Student: The target is the phenylacetate-CoA oxygenase subunit PaaI from Phycisphaerae: MTELEKQFQSPMVNLLLSIADDKLFLGHRNSDWTGIAPILEADIAFSSLAQDDIAHASAIYQLIHTLTGEDPDQIAFGRTENEYRCADIVTKNDEFNWAFAIARQFYCNTFDFVRLQRLSASSWVPLSSLAKRLCAEQAIHVDHVHSWIKHLGKGNEDSNARIQNALDTFAPYAAMLFEKPVGIDILHEAEILTDHSAFFVSWKNSIEPTIDTAGLTLNIQQDELQGGRSGKHDEDFTQSLCELQEVFSTDPLAAW

The starting design is a 63-residue minibinder: MTEQERRIAVARRVLAEKGADVPKELLQDLFDAPEIVIVTVKGKDKNYRLYAFTNTIVISPVR

Structure prediction before any mutation:
């Protein structure tokens, strides 16, 4: 373990947890659609997305393990609620329908892509190398969900109204994606993170052309929010965590 | 017994309580797969999805 890693371990771990926890919970939500998506193409795409998000989370927990020595399963499933750093949007209960699934993935997949792009510039090689690989894998999923937004928005009036409602419902939670991980300014001051462009603006510029083409509108305001990045979670998070940790939290000795 | 073997045994017990009789070999195959694999199994009242994560199995109900 390098001197850099020793000095900046806490903010590095917080950043990595923000990424991995988002992907773990989002991948779990995407797995809800395996075998039941509206058409075969969508089923294959969402299954692939779920697989990639879960694998990305595993890779990031393994990087955290190299810093802390903590077991990746313990990191993923064994923390108390206030130790998780995922944004509220990845666990928010929705109407279980395709428009809501696409709206959530549109906000989150594009956020993940822009985040990984920015992290690809990091001077910390384990992070920049991982971010480059994950970003390349994420790009396919971003293209797919942008195509679905256009398809749903350009559909009939009912299809347009449904996707517009889903986007509006998730808009406040999409804004919460931009809550800073604890200590990230320390990493910027140390030039470990070197991309200084406005993150929210980059993300908004990435989604606006698709929204405009689809005949839709965005109503997203970036606010100063404290939520999941600081460990503040709600009942929707608790429910998702209980599902994820059911096997892990069961006493392995009770049946022996 | 390895941690993975313990988690397979726990997962089988949890699935049995849900009415799903899942062979040990299927759960071993999830860990051995070169990529994350999501499978569906039939339970008493609903179906369940399974995937391996490191040394544990995640179970979720089909909605």
């Amino acid at each position: 373990m390098t001197e850099l890693e020793k000095q900046f371990q806490s903010p590095m771990v917080n950043l990595l947890l923000s990424i991995a926890d988002d992907k773990l919970f989002l991948g779990h939500r995407n797995s809800d659609w395996t075998g039941i998506a509206p058409i075969l193409e969508a089923d294959i795409a969402f299954s692939s997305l779920a697989q990639d998000d879960i694998a990305h989370a595993s890779a990031i927990y393994q990087l955290i393990h190299t810093l802390t020595g903590e077991d990746p399963d313990q990191i993923a499933f064994g923390r108390t609620e206030n130790e998780y750093r995922c944004a509220d949007i990845v666990t928010k209960n929705d109407e279980f329908n395709w428009a809501f699934a696409i709206a959530r993935q549109f906000y989150c997949n594009t956020f993940d892509f822009v985040r990984l792009q920015r992290l690809s510039a990091s001077s910390w090689v384990p992070l920049s190398s991982l971010a480059k690989r994950l970003c390349a894998e994420q790009a396919i999923h971003v293209d797919h969900v942008h195509s679905w937004i256009k398809h749903l928005g350009k559909g009939n009036e009912d299809s347009n109204a449904r996707i517009q409602n889903a986007l509006d419902t998730f808009a406040p939670y999409a804004a919460m994606l931009f809550e800073k991980p604890v200590g990230i300014d320390i990493l910027h001051e140390a030039e470990i993170l070197t991309d200084h462009s406005a993150f929210f603006v980059s993300w908004k510029n990435s989604i606006e052309p698709t929204i405009d083409t689809a005949g839709l509108t965005l109503n997203i305001q970036q606010d100063e929010l404290q939520g999941g990045r600081s460990g503040k979670h709600d009942e929707d998070f608790t429910q998702s965590l209980c599902e994820l940790q059911e096997v892990f939290s069961t006493d392995p000795l009770a049946a022996w | 017994m390895t941690e993975q073997e313990r988690r397979i045994a726990v997962a089988r017990r949890v699935l049995a309580e849900k009415g799903a009789d899942v062979p040990k070999e299927l759960l071993q195959d999830l860990f051995d797969a070169p990529e994350i694999v999501i499978v569906t199994v039939k339970g008493k009242d609903k179906n369940y999805r399974l995937y391996a994560f490191t040394n544990t199995i995640v179970i979720s109900p089909v909605r």

Where do they meet?

Tutor: At a mostly helical site. The binder's strands and loops cover target residues around His28, Asp32, Ile54, Asp73 and Phe77, while its first helix lies against the stretch around target Val247. Every structure and binding outcome here is computed rather than measured.

Student: Following I36V, R49S and F53Y, how does the binder compare with the start?

Tutor: It is predicted to bind worse, so the start stays. On the binder's second strand, Arg49 hydrogen-bonds to the backbone of target Ser31, Asp32 and Thr34, whereas the short serine reaches only Ser31. Tyr53, on the same strand, loses phenylalanine's contact with target Leu24, while Val36 keeps the binder loop's contacts. No single swap can be blamed.

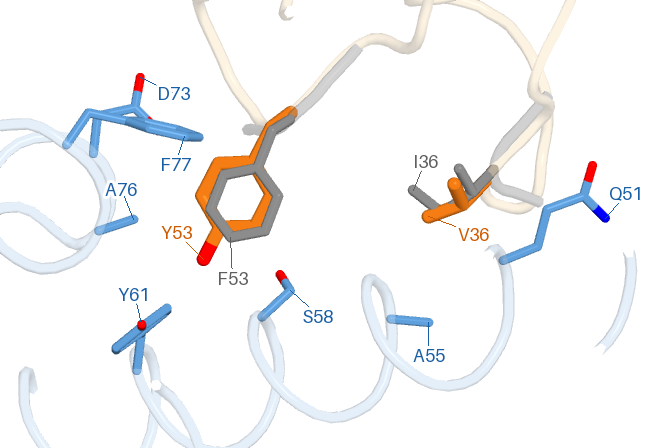
F53Y and I36V near target Gln51, Ala55, Tyr61 and Phe77, with old side chains gray, new ones orange and target residues blue. Each close-up shows one of several predicted models, with close polar atoms joined by dashes; some don't hold up in repeat predictions, and the text doesn't count them.

Student: Is the I36E variant an upgrade or a downgrade?

Tutor: Neither; the prediction is a sideways move, and isoleucine stays. Glutamate keeps the backbone hydrogen bond to target Gln51 and still rests against Gln51, Ile54 and Ala55. Its carbon stem may stand in for isoleucine.

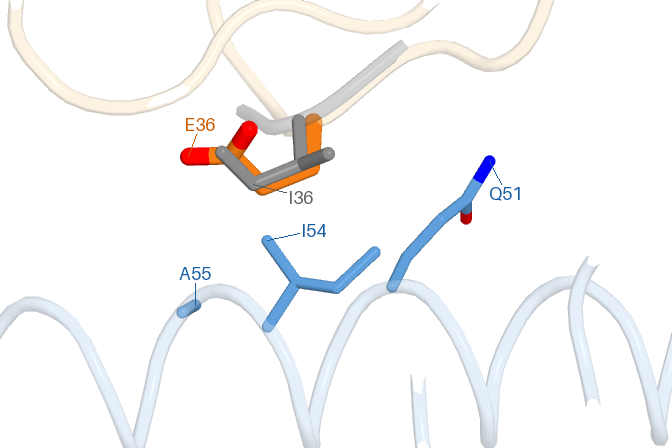
I36E beside target Gln51, Ile54 and Ala55.

Student: So if I introduce Y51D, I57Y and P61R, does binding go down?

Tutor: Yes, predicted binding drops sharply. Beforehand, binder Tyr51 on the second strand hydrogen-bonds to target His28 and leans on Ile54. On the third strand, Ile57 grazes target Val247 and Pro61 meets target Glu243. The variant cannot be placed reliably on the target, so there are no new contacts to interpret.

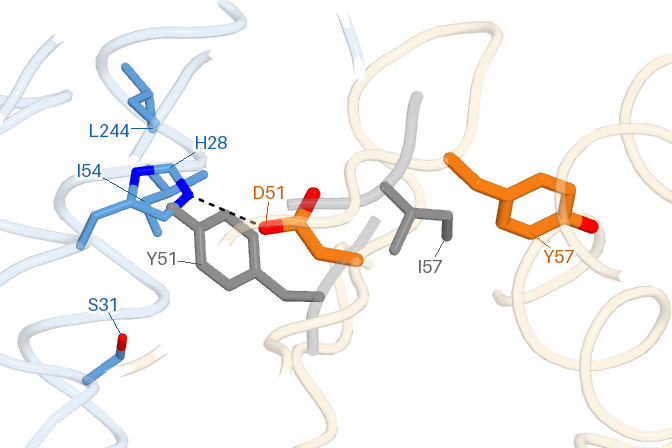
Y51D and I57Y with target His28, Ser31, Ile54 and Leu244.

Student: Is binding preserved in the R63N variant?

Tutor: No, it is predicted to be reduced. Arg63, at the binder's C-terminus, forms salt bridges with target Asp32 and Asp94 and lies against Phe96. Asparagine keeps the Phe96 contact and hydrogen-bonds to Asp32, but loses both bridges. A positive charge seems useful here, even with target Arg29 nearby.

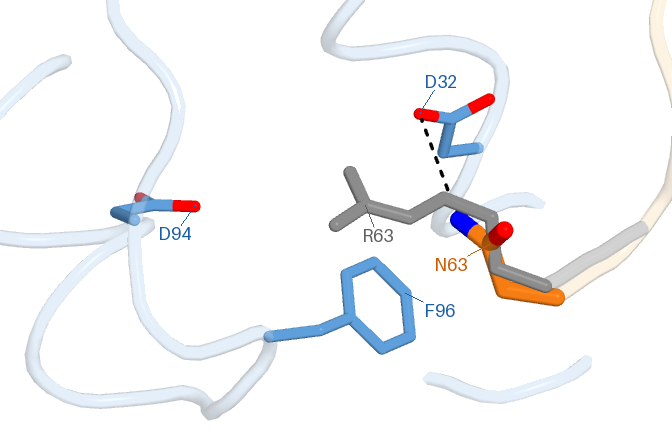
R63N beside target Asp32, Asp94 and Phe96.

Student: Characterise the binding outcome of D29S, R49Y and F53I.

Tutor: Predicted binding improves, making this the best design so far. Binder Ile53 keeps target Ile54, Ser58 and Phe77 but gives up Leu24, Tyr61 and Ala76. Binder Tyr49 trades arginine's hydrogen bonds for ones to target Asp32 and the His28 backbone. Position 29, in the binder's second helix, has no lasting contact either way. Elsewhere, binder Arg7 gains a salt bridge to target Asp73. The credit belongs to the swaps as a set.

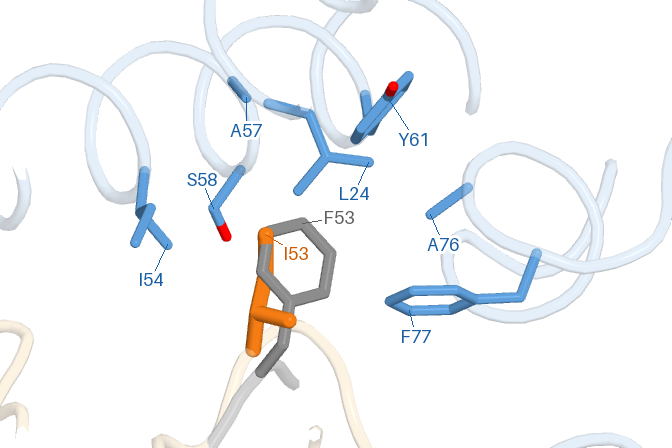
F53I among target Leu24, Ile54, Ser58, Tyr61 and Phe77.

Student: Give me a call on V58M: keep, cut, or indifferent?

Tutor: Cut; modelled binding worsens greatly. Val58, on the binder's third strand, sits against target Phe77 and Leu244. Methionine keeps Leu244 but exchanges Phe77 for His28, and binder Val10 and Ala11 lose target Val247. The longer side chain may unsettle the first helix's fit.

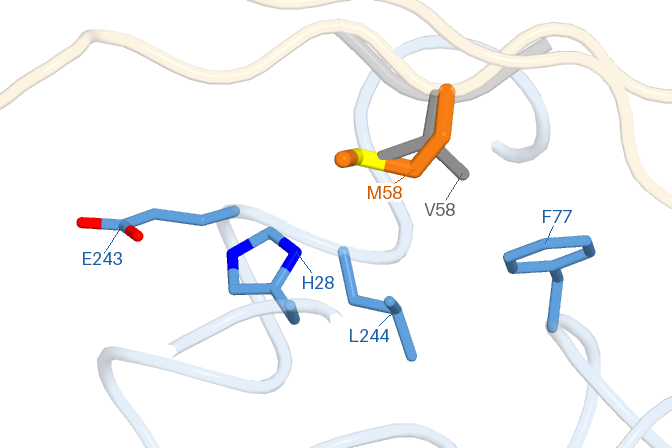
V58M with target His28, Phe77 and Leu244.

Student: With I36Y, how does the binder compare with the best design so far?

Tutor: It is expected to bind worse. Tyrosine adds hydrogen bonds to target Ser58 and, through its backbone, Gln51, but no longer nestles against Gln51. Binder Ile38 also loses target Ala50 and its own bond to Gln51. The ring may be too bulky for this loop.

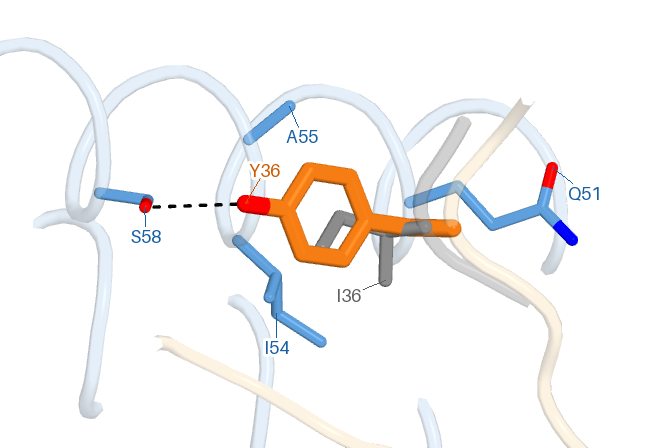
I36Y beside target Gln51, Ile54, Ala55 and Ser58.

Student: Is the variant with V10N, I36L and T56N an upgrade or a downgrade?

Tutor: A large predicted downgrade. In the binder's first helix, polar Asn10 bonds to the backbone of target Thr250 but loses valine's hydrophobic contact with Val247. Binder Leu36 loses target Ala55. On the third strand, Asn56 keeps target Phe77 and adds Asp73, Leu244 and Phe248. This variant cannot separate their effects.

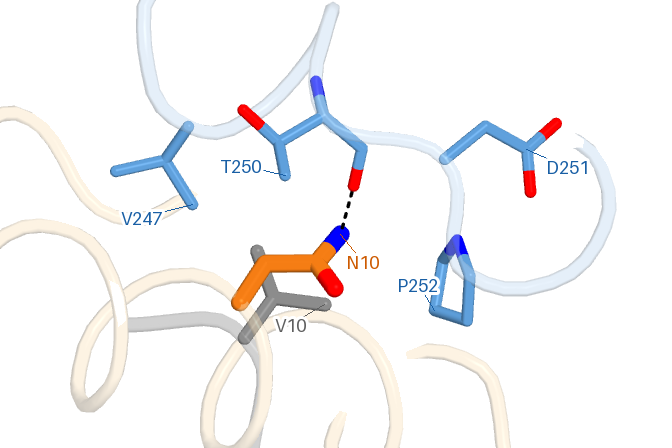
V10N near target Val247, Thr250 and Pro252.

Student: If I introduce A9K, does binding go down?

Tutor: No, it holds steady in the prediction, and alanine stays. Ala9, in the binder's first helix, touches target Trp256, while lysine finds no stable partner. That contact appears to matter little.

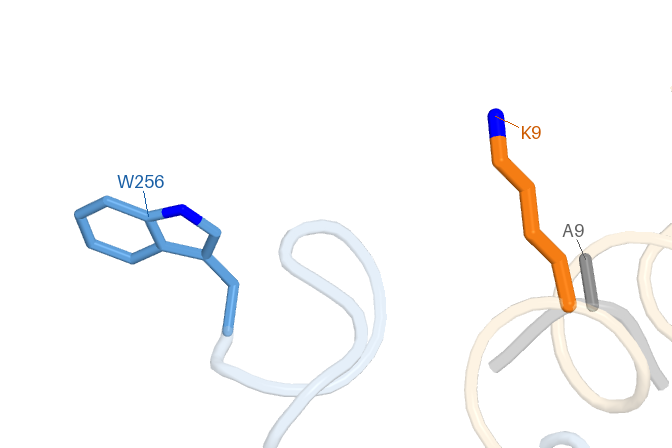
A9K with target Trp256.

Student: Is binding preserved with I57V?

Tutor: Yes, computed binding is essentially preserved, and the swap is not carried forward. Either side chain at this third-strand position only brushes target Val247, so there is probably little to lose by trimming it.

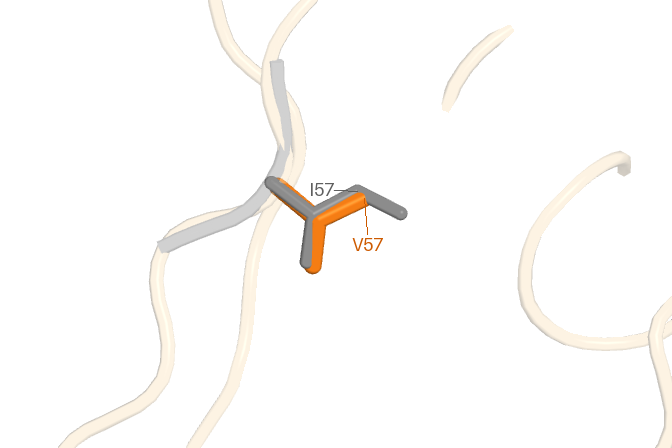
I57V, with no target residue close enough to be drawn.

Student: Characterise the outcome of Y49Q, N55T and R63I.

Tutor: Severely impaired binding, as modelled. Binder Gln49 contacts target Ser31 and Thr34, losing tyrosine's hold on His28 and Asp32. Binder Ile63 keeps target Phe96 but cannot form salt bridges. In a binder loop, Thr55 adds a hydrogen bond to target Asp73, while binder Arg7 loses its bridge there. Lost charge pairing plausibly contributes, as with R63N.

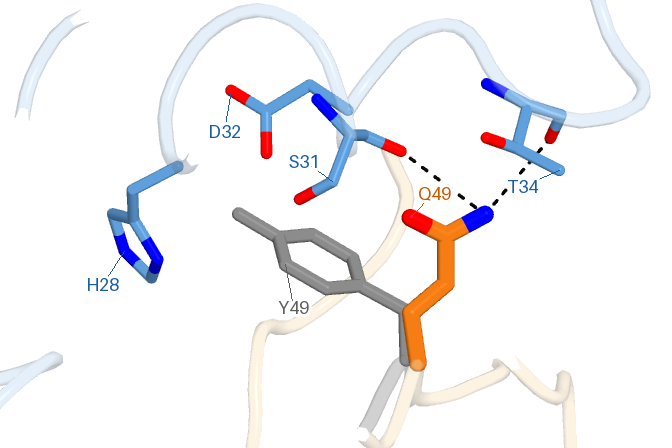
Y49Q beside target His28, Ser31, Asp32 and Thr34.

Student: And T56N alone: keep, cut, or indifferent?

Tutor: Keep; predicted binding improves, and this becomes the best design so far. Like threonine, Asn56 lies against target Phe77, and its backbone now hydrogen-bonds to target Asp73. Asparagine may help the start of the strand adopt a suitable shape. Its earlier company, V10N and I36L, apparently masked a useful swap.

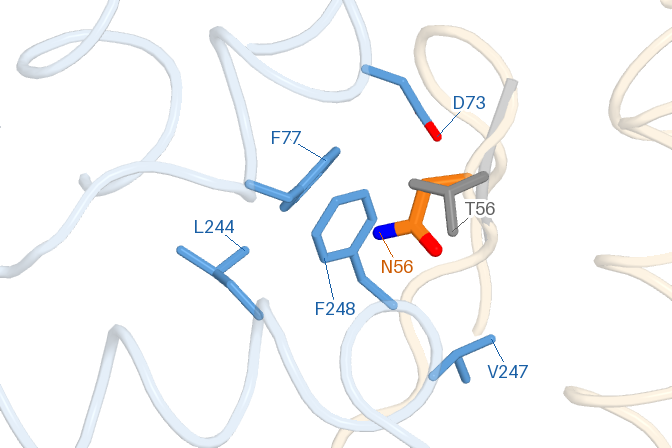
T56N among target Asp73, Phe77, Leu244 and Phe248.

Student: Following I36M, how does the binder compare?

Tutor: It binds worse in the prediction. Methionine makes a backbone hydrogen bond to target Gln51 but loses Ala55, and binder Ile38 leaves target Ala50. A flexible, unbranched chain may fit this helix surface less well, though glutamate is tolerated, so shape is only a partial explanation.

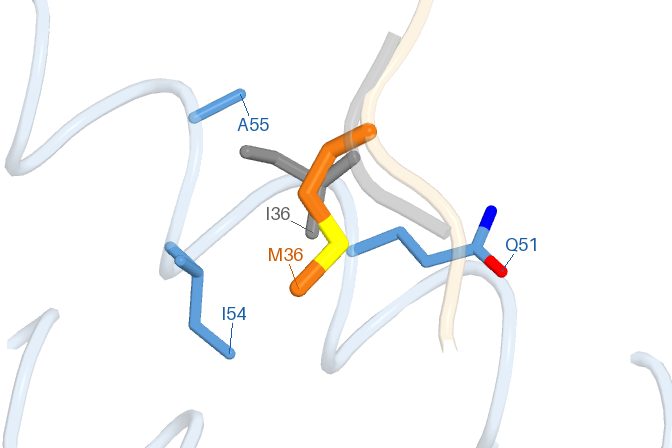
I36M beside target Gln51, Ile54 and Ala55.

Student: Is Y49R an upgrade or a downgrade?

Tutor: A predicted upgrade, giving a new best design so far. Tyrosine's bonds to target His28 and Asp32 give way to arginine's original bonds to the backbone of Ser31, Asp32 and Thr34. Arginine's reach and multiple donors probably suit those carbonyls. This also suggests that the earlier triple swap succeeds despite R49Y.

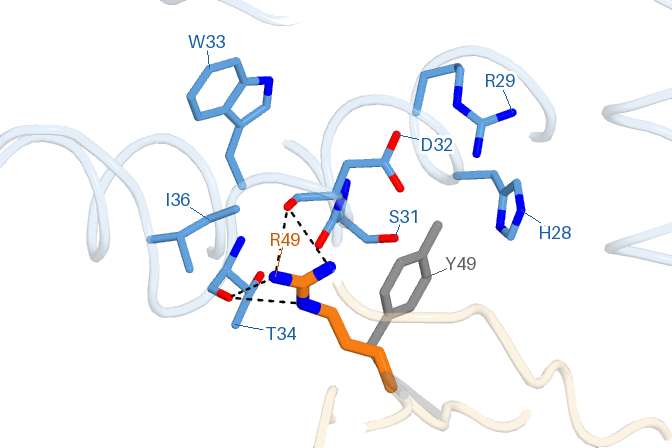
Y49R near target His28, Ser31, Asp32 and Thr34.

Student: So if I introduce Y51T, does binding go down?

Tutor: Yes, it is predicted to drop. Threonine loses the hydrogen bond to target His28 and hardly reaches target Ile54, presumably because it is too short to replace a ring tipped with a hydroxyl. Binder Arg6 also loses target Asp251 and Leu253.

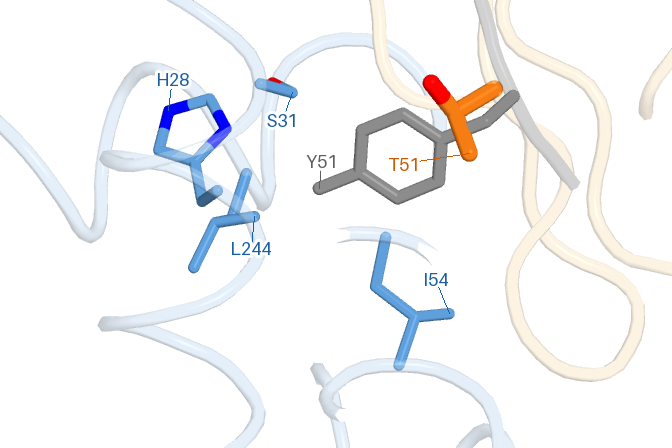
Y51T with target His28, Ser31, Ile54 and Leu244.

Student: Is binding preserved in the R6K variant?

Tutor: Yes, essentially preserved as modelled, and arginine stays. Arg6, in the binder's first helix, forms a salt bridge with target Asp251 and touches Leu253, whereas lysine meets target Trp256. Either the bridge is dispensable or new contacts compensate, such as binder Arg7 against target Phe248.

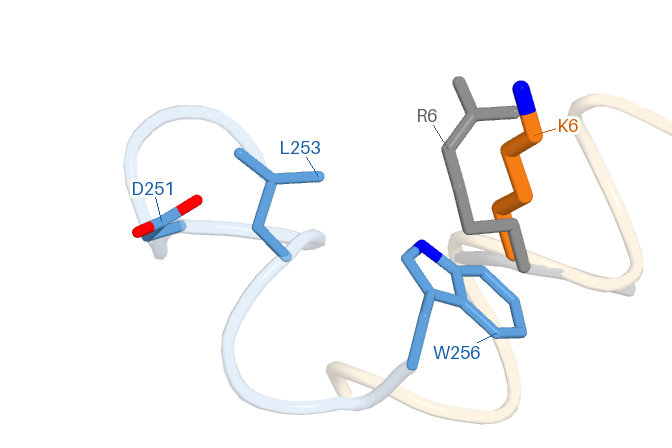
R6K near target Asp251, Leu253 and Trp256.

Student: Characterise the outcome of R6K, Y51S and R63K together.

Tutor: Predicted binding is greatly impaired. Binder Lys6 and Ser51 make no lasting contact, so the old links to target Asp251, His28 and Ile54 from these positions disappear. Binder Lys63 keeps target Phe96 and the Asp32 salt bridge. Given the single swaps, losing Tyr51 is the likeliest cause, though it is not isolated here.

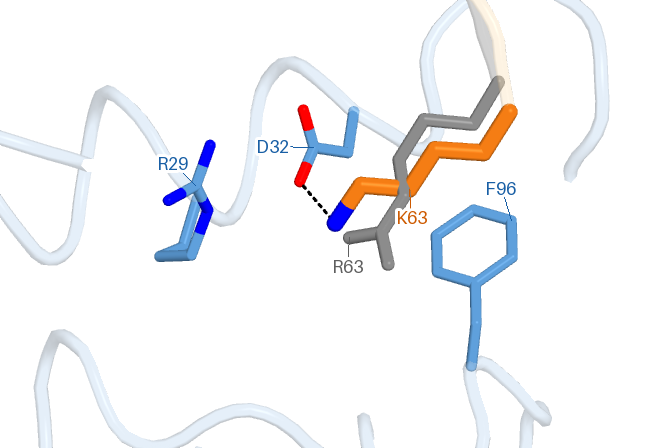
R63K beside target Arg29, Asp32 and Phe96.

Student: Give me a call on V58I: keep, cut, or indifferent?

Tutor: Indifferent; computed binding is flat, so valine stays. Isoleucine contacts target Phe77 and Leu244 just as valine does. Both branch next to the backbone, which suits a strand and may explain why they fare better than methionine.

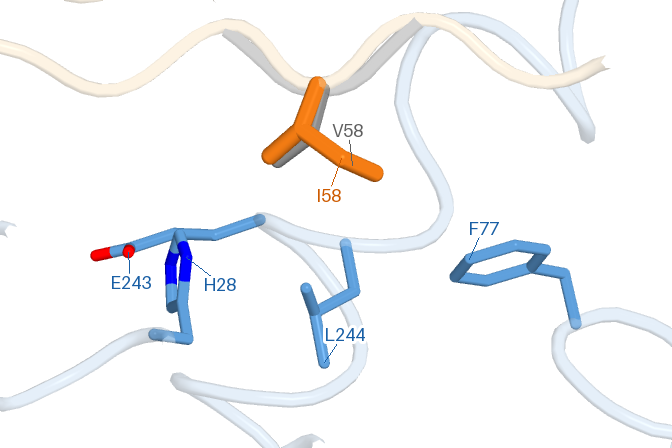
V58I with target His28, Phe77 and Leu244.

Student: Which design is best overall?

Tutor: The one carrying D29S, F53I and T56N, with Arg49 back in place. It is predicted to bind far better than the start, with a confidently modelled interface: MTEQERRIAVARRVLAEKGADVPKELLQSLFDAPEIVIVTVKGKDKNYRLYAITNNIVISPVR

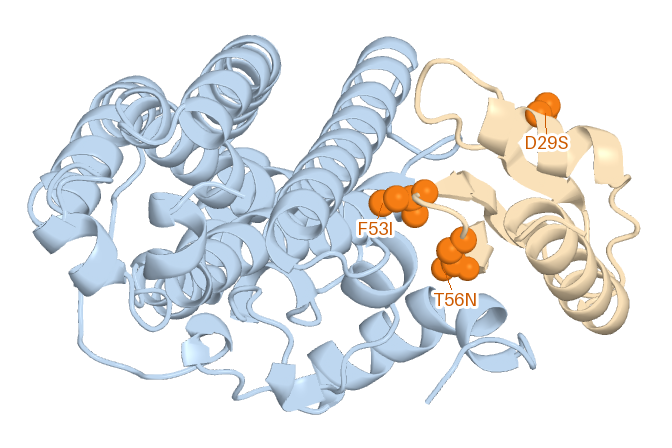
The whole final complex, with the target pale blue, the binder pale orange and side chains that differ from the start as orange spheres.

Student: What does this target want from a binder?

Tutor: The predictions favor compact hydrophobic side chains flanked by long polar ones. Binder Ile53 covers target Ile54 and Phe77, although its benefit is never isolated. Valine or isoleucine at binder position 58 fits target Phe77 and Leu244, and binder Asn56 adds a backbone bond to target Asp73. On the first helix, Val10 and Ala11 cover target Val247.

For polar contacts, they favor binder Arg49 against the target backbone around Ser31, binder Tyr51 reaching target His28, and a positive residue such as binder Arg63 beside target Asp32. Binder positions 6, 9 and 57 tolerate the single swaps tried, and position 36 accepts isoleucine or glutamate. The predictions argue against tyrosine or methionine at 36, methionine at 58, a short side chain at 51, and removing the charge at 63.